Substitutions in a minibinder against a PqqD family protein

The target is a PqqD family protein from unclassified Deltaproteobacteria, possibly one domain of it.

Target sequence: MNGNPVQVEGLEINEVVDGFIIYDSKTDRVHVLNHTAAFILQLCNGKHSIEEILEITQKAYSLPSIPEAEIREHVDRLTKEGLIRYD

Starting binder sequence: MIKYFINFLKYFLKDLKEGRKFNIKKYIKELKFVKKALKRGVKIIVIGYDEEAQKAVDELVEKVKNL

Predicted structure:
Amino acid sequence: MNGNPVQVEGLEINEVVDGFIIYDSKTDRVHVLNHTAAFILQLCNGKHSIEEILEITQKAYSLPSIPEAEIREHVDRLTKEGLIRYD
Amino acid sequence: MIKYFINFLKYFLKDLKEGRKFNIKKYIKELKFVKKALKRGVKIIVIGYDEEAQKAVDELVEKVKNL
């Protein structure tokens, strides 16, 4: 409702085999994201609404559906931990 | 865009198959800032992993901080 999710500024993102390891210098915290969370964070670039992120992930689907609840949970967790904000 | 979707499916399936375990110890050697963060006792938050992964990371941070 209130704009598109966008990754906060100032994050040092390190792509690793297991996903991302992120240092946030503003909070002095390290965040470790699995591959799914890392992919969702990459979609949070200000250009996609939550509904569009759901469509992008679901439309990649010619396979079993990715539960909407799981995607929303990852977005909510990224918001709670301060890695994304709504634009 | 097709490449992006293929990579997403690969990553999602990998997370499902390999479980939700995480071992930060292998990254201590690879990423210097991780070692420094552990020594400072900073909060390390795991996302997309289970509670046991978060607990293991929290325990490791406490061990390193007390050395």
């Amino acid at each position: 409702m209130n704009g598109n999710p966008v990754q906060v500024e100032g994050l040092e993102i390190n792509e690793v085999v297991d996903g991302f390891i992120i240092y946030d210098s503003k909070t002095d915290r390290v965040h470790v994201l699995n591959h799914t969370a890392a992919f969702i964070l990459q979609l949070c670039n200000g250009k996609h609404s939550i509904e569009e992120i759901l469509e992008i992930t679901q439309k990649a689907y010619s396979l079993p559906s990715i539960p909407e609840a799981e995607i929303r949970e990852h977005v909510d967790r990224l918001t709670k931990e301060g890695l994304i904000r709504y634009d | 865009m097709i490449k992006y979707f293929i990579n997403f499916l690969k990553y999602f399936l990998k997370d499902l198959k390999e479980g939700r375990k995480f071992n930060i110890k292998k990254y201590i050697k690879e990423l210097k800032f991780v070692k420094k963060a552990l020594k400072r006792g900073v909060k390390i938050i795991v996302i997309g992993y289970d509670e046991e992964a978060q607990k293991a990371v929290d325990e490791l941070v406490e061990k390193v901080k007390n050395l």

All structures and effects described here come from computation, and none has been measured experimentally.

The binder mutant p.Ala37Leu/p.Leu38Phe is a better predicted binder than the starting design and becomes the baseline. Neither new side chain, both in helix 2, steadily touches the target, but the pose shifts. The binder's helix 1 gives up contacts with target Ala60, Phe39 and His35, while its Ile2, Phe5 and Ile6 settle on target Tyr23, Val30 and Asn14, respectively. The larger hydrophobic residues may act indirectly, by changing how the binder packs.

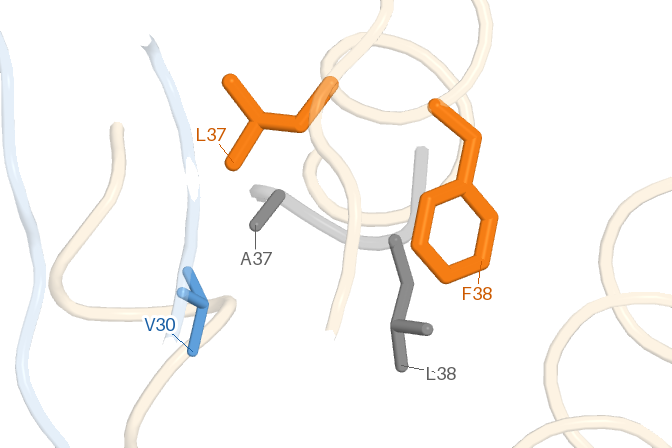
Binder substitutions p.Ala37Leu/p.Leu38Phe with target Val30, showing old side chains in gray, new ones in orange and target residues in blue. Dashes in these pictures mark polar contacts in a single prediction; the discussion ignores those that don't recur across predictions.

With p.Ile2Val/p.Arg40His, affinity is expected to fall, and the baseline stays. In binder helix 1, the shorter valine loses isoleucine's packing on target Tyr23. In helix 2, Arg40 hydrogen bonds to that tyrosine and forms a salt bridge with target Asp28, whereas histidine, shorter and mostly uncharged, only grazes the aspartate. Either loss could matter.

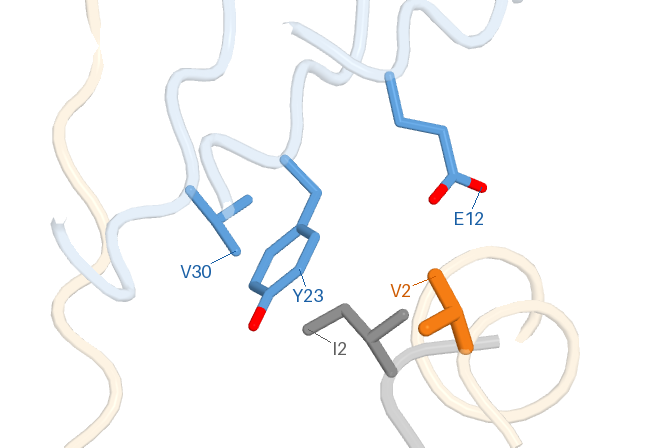
Binder substitution p.Ile2Val with target Glu12, Tyr23 and Val30.

The mutant p.Val42Tyr/p.Ile47Gln is a much poorer predicted binder and is dropped. No reliable pose emerges, so its contacts are unknown. In the baseline, binder loop residue Val42 hardly meets the target, while strand residue Ile47 packs against target Leu33, Arg77 and Glu81. A polar amide may suit that site badly, though the tyrosine could also be responsible.

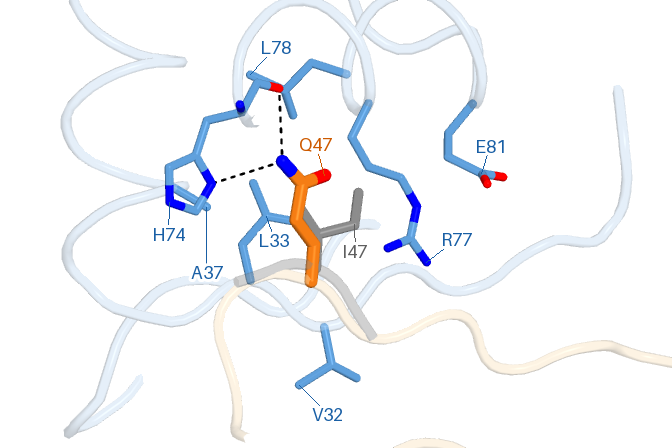
Binder substitution p.Ile47Gln with target Val32, Leu33, Ala37, His74, Arg77, Leu78 and Glu81.

Introducing p.Ile45Pro/p.Lys65Leu is expected to reduce affinity sharply. Binder Ile45 pairs its backbone with target Val30 and Val32, extending the target's sheet. Proline has no amide hydrogen to donate, and the bond to Val30 disappears, as does the one from binder Lys43. Position 65 in helix 3 makes no lasting contact either way, so broken strand pairing is the likelier cause.

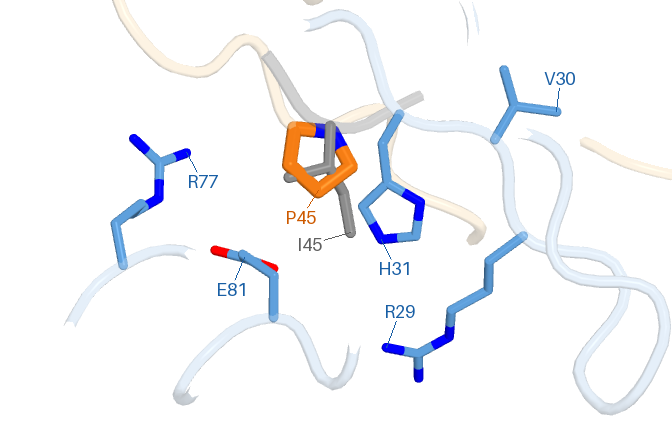
Binder substitution p.Ile45Pro with target Arg29, Val30, His31, Arg77 and Glu81.

For p.Lys17Glu/p.Tyr49Val, the prediction is a far poorer binder. Binder Lys17, in helix 1, forms a salt bridge with target Asp18, and glutamate puts a like charge there instead. Binder loop residue Tyr49 hydrogen bonds to the Asp18 backbone and lies against target Val32, Leu33 and Asn34, while the small valine only brushes Asn34. Both charge repulsion and lost packing plausibly contribute.

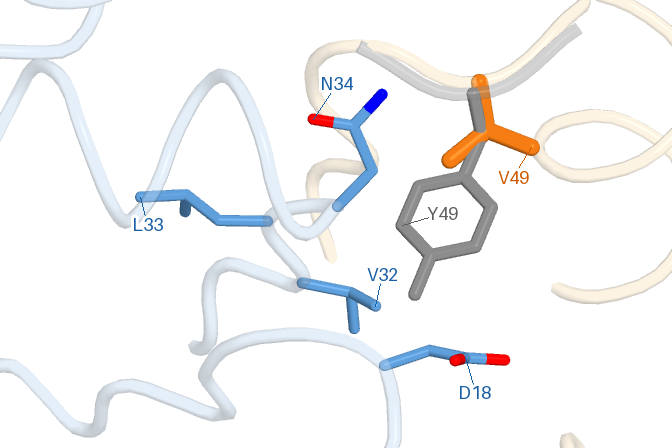
Binder substitution p.Tyr49Val with target Asp18, Val32, Leu33 and Asn34.

The pair p.Lys17Met/p.Arg40Met gives a poorer predicted binder. Methionine is long but uncharged, so the binder loses its salt bridges to target Asp18 and Asp28, along with the hydrogen bond to target Tyr23. This suggests that length is no substitute for positive charge at one or both positions.

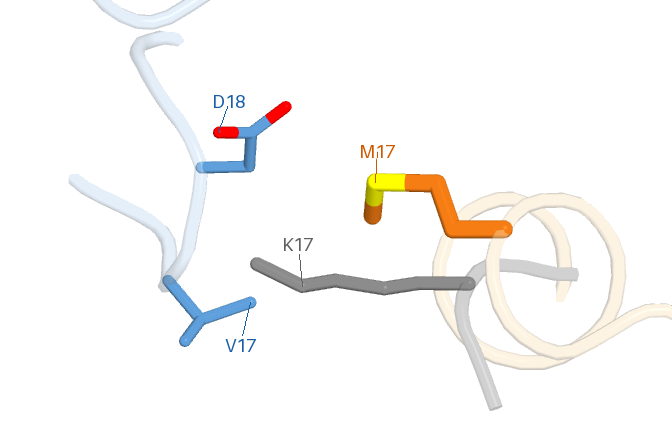
Binder substitution p.Lys17Met with target Val17 and Asp18.

A large drop in affinity is expected from p.Leu9Phe/p.Gly48Ala. In binder helix 1, phenylalanine loosens leucine's packing on target Ile21, and binder Ile6 loses that contact too. In the loop after the strand, Ala48 keeps glycine's backbone hydrogen bond to target Asn34 and adds contact with target His74. The ring may fit poorly, or the loop may need glycine's flexibility.

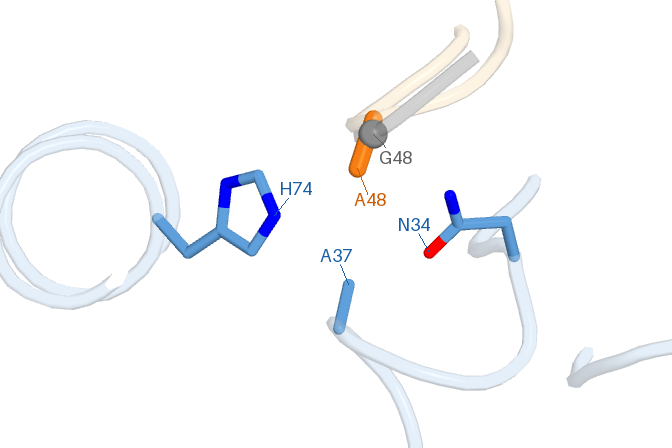
Binder substitution p.Gly48Ala with target Asn34, Ala37 and His74.

The mutant p.Val42Phe/p.Tyr49Leu is a far poorer predicted binder. Binder Phe42 gains packing on target Tyr23, Asp28 and Val30. Binder Leu49 still reaches target Val32 and Asn34, but loses Leu33 and, lacking a hydroxyl, the hydrogen bond to the Asp18 backbone. Hydrophobicity alone may be insufficient at position 49, although bulk at 42 could carry its own cost.

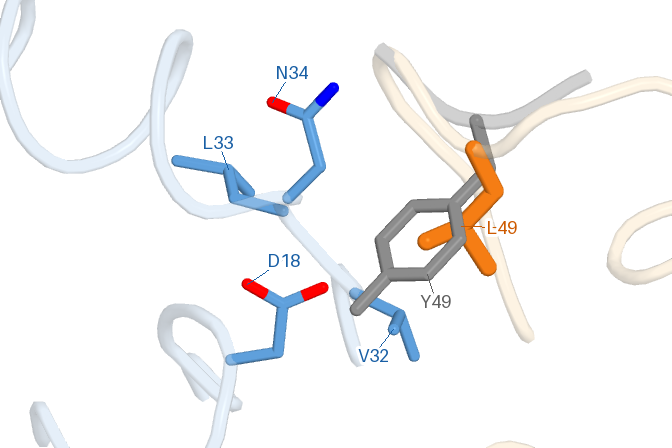
Binder substitution p.Tyr49Leu with target Asp18, Val32, Leu33 and Asn34.

Combining p.Ile47Trp/p.Gly48Leu is expected to reduce affinity greatly. The binder's tryptophan hydrogen bonds to target His31 and extends its packing to target residues including Ala37, Leu78 and Leu83. However, positions 47 and 48 both lose their backbone hydrogen bonds to target Asn34, and binder Tyr49 leaves target Leu33. The added bulk probably pries the end of the strand away.

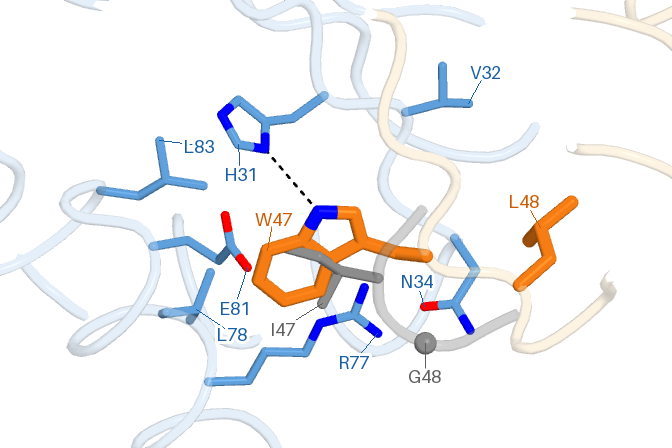
Binder substitutions p.Ile47Trp/p.Gly48Leu with target His31, Val32, Asn34, Arg77, Leu78, Glu81 and Leu83.

In p.Lys10Val/p.Leu13Glu, helix 1 substitutions yield a poorer predicted binder. Binder position 10 rests on target Val16 before and after. Binder Leu13 covers target Ile21 and Val32, whereas glutamate abandons this hydrophobic patch and sits near the negatively charged target Asp18. That change looks the more likely explanation.

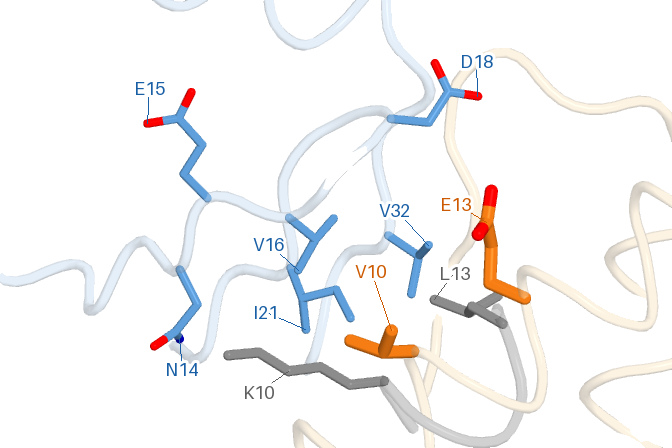
Binder substitutions p.Lys10Val/p.Leu13Glu with target Asn14, Glu15, Val16, Asp18, Ile21 and Val32.

Affinity is expected to fall steeply with p.Lys10Arg/p.Lys43Trp. On the binder strand, Trp43 retains the backbone pairing with target Val30, adds pairing with Asp28 and packs on Arg29. In binder helix 1, Arg10 only skims target Val16, where lysine packed, and Leu13 loses target Ile21. The helix may be less well seated, but these contacts hardly explain so large an effect.

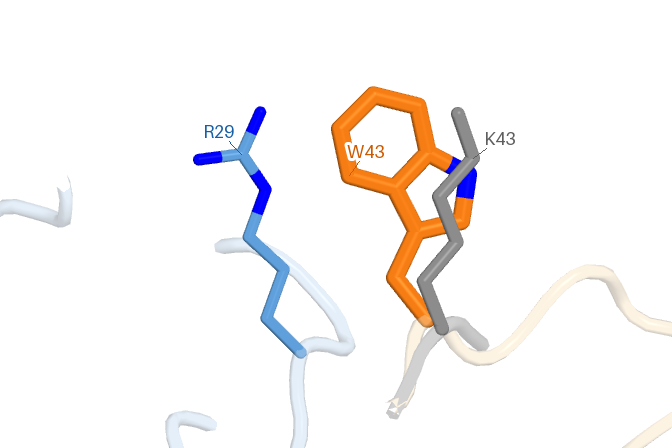
Binder substitution p.Lys43Trp with target Arg29.

The mutant p.Phe5Met/p.Val42Pro leaves predicted affinity essentially unchanged and is not kept. Binder Met5 touches target Val30 more lightly than phenylalanine does, while binder Pro42 packs on target Asp28. Proline seems tolerable in this loop, just ahead of the paired strand, though small opposing effects could be cancelling.

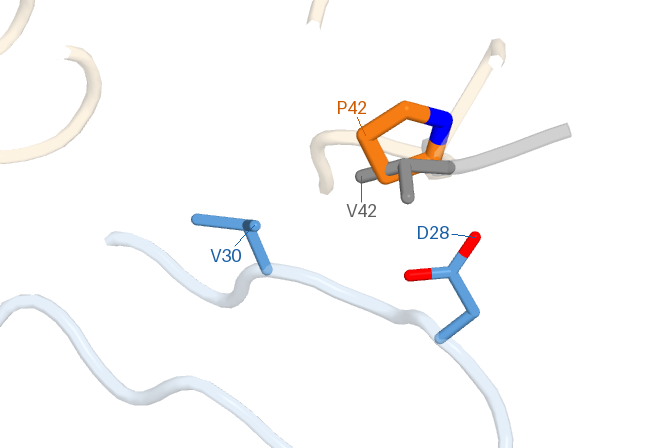
Binder substitution p.Val42Pro with target Asp28 and Val30.

A poorer predicted binder results from p.Phe5His/p.Lys43Gln. Binder Gln43 adds backbone pairing with target Asp28 and both packs on and hydrogen bonds to target Arg29. Meanwhile, binder His5 has no stable target contact, and binder Leu13 slips off target Ile21. A polar residue at position 5 may unsettle helix 1, but the two substitutions cannot be separated here.

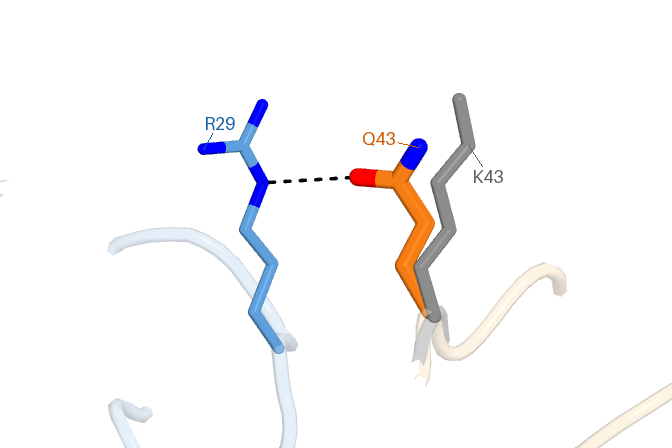
Binder substitution p.Lys43Gln with target Arg29.

The substitutions p.Arg40Ala/p.Tyr49Arg are expected to reduce affinity severely. Binder Ala40 cannot reach target Tyr23 or Asp28. Binder Arg49 forms a salt bridge with target Asp18 but gives up tyrosine's packing on target Val32, Leu33 and Asn34. The new charge pair evidently does not make up for the combined losses.

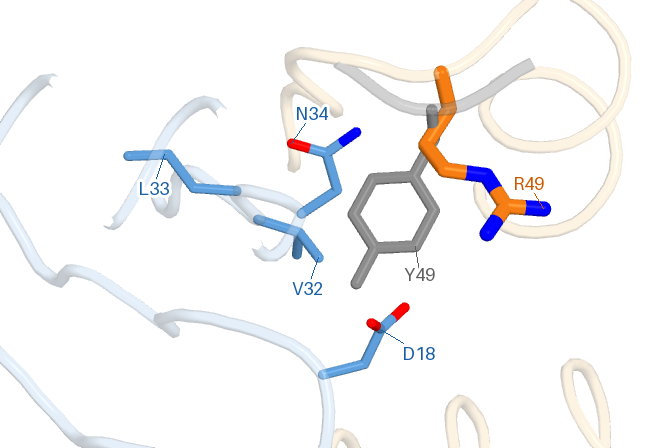
Binder substitution p.Tyr49Arg with target Asp18, Val32, Leu33 and Asn34.

With p.Phe5Leu/p.Ile24Met, affinity is expected to be enhanced, and this mutant becomes the baseline. Binder Leu5 makes only slight contact with target Val30, less than phenylalanine, and binder loop position 24 has no steady partner on the target before or after. The contacts do not explain the gain, which might arise within the binder's own fold.

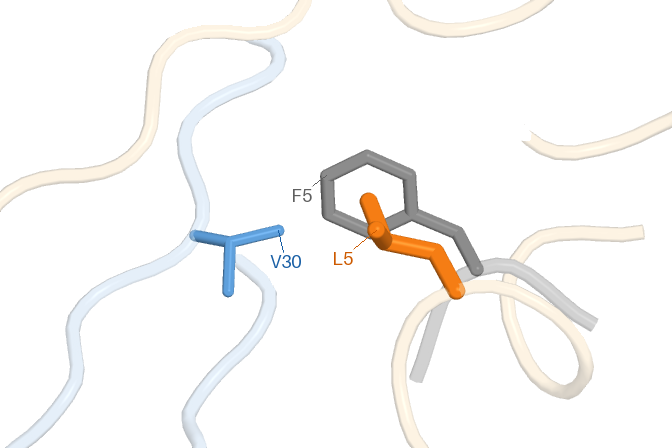
Binder substitution p.Phe5Leu with target Val30.

Against this baseline, p.Lys3Met/p.Leu9Lys is a much poorer predicted binder and is discarded. Binder position 3 stays clear of the target, but Lys9 leaves leucine's site on target Ile21 and lies against target Leu63. The pose shifts, taking binder Ile2 off target Tyr23 and binder Ile6 off target Asn14 and Ile21. A charge on this hydrophobic helix face probably disfavors the previous arrangement.

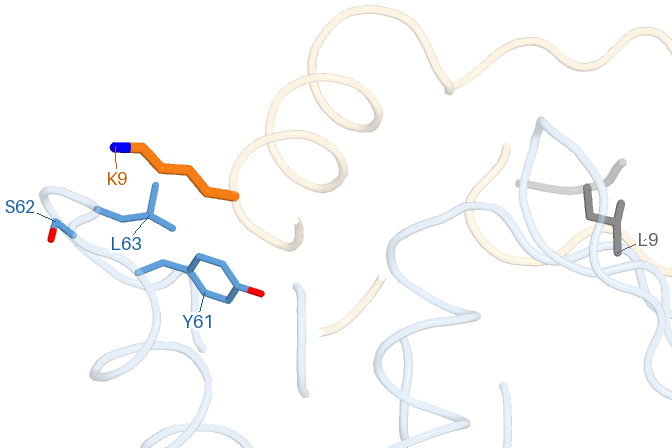
Binder substitution p.Leu9Lys with target Tyr61, Ser62 and Leu63, with the old binder overlaid on the new pose.

The best design overall carries p.Phe5Leu/p.Ile24Met/p.Ala37Leu/p.Leu38Phe. It is a far better predicted binder than the starting design, and its interface is modelled with confidence.

Final binder sequence: MIKYLINFLKYFLKDLKEGRKFNMKKYIKELKFVKKLFKRGVKIIVIGYDEEAQKAVDELVEKVKNL

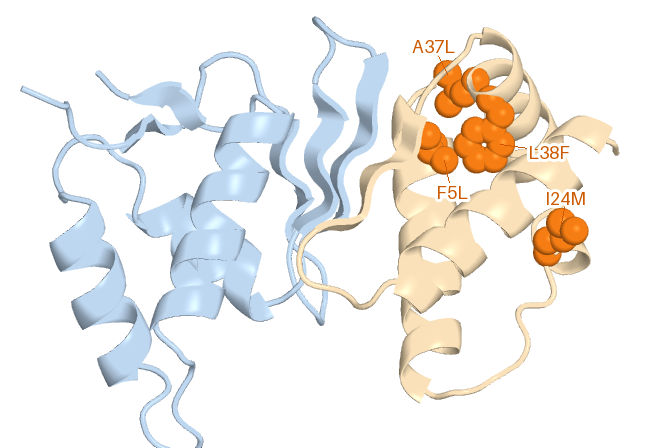
The final complex, with the target in pale blue, the binder in pale orange and side chains that differ from the start as orange spheres.

For this target, the predictions favor a binder strand whose positions 43, 45 and 47 pair with the target backbone between Asp28 and Asn34. They favor Ile45 against target His31 and Glu81, and Ile47 against target Leu33, Arg77, Leu78 and Glu81. The adjoining binder loop does best with glycine at 48, bonding to target Asn34, and tyrosine at 49, covering target Val32 to Asn34.

On binder helix 1, the preference is for aliphatic side chains: Ile2 on target Tyr23, Ile6 and Leu9 on target Ile21, and Leu13 on target Val32. Positive charges at binder positions 17 and 40 complement target Asp18 and Asp28. The retained hydrophobic residues at binder positions 5, 24, 37 and 38 make little direct contact, so any benefit is probably indirect.

The predictions disfavor proline within the binder strand, extra bulk at 47 and 48, replacement of Tyr49, charges at 9 or 13, and loss of the basic residues facing the target's aspartates. Because the substitutions come in pairs, each single-position preference remains an inference.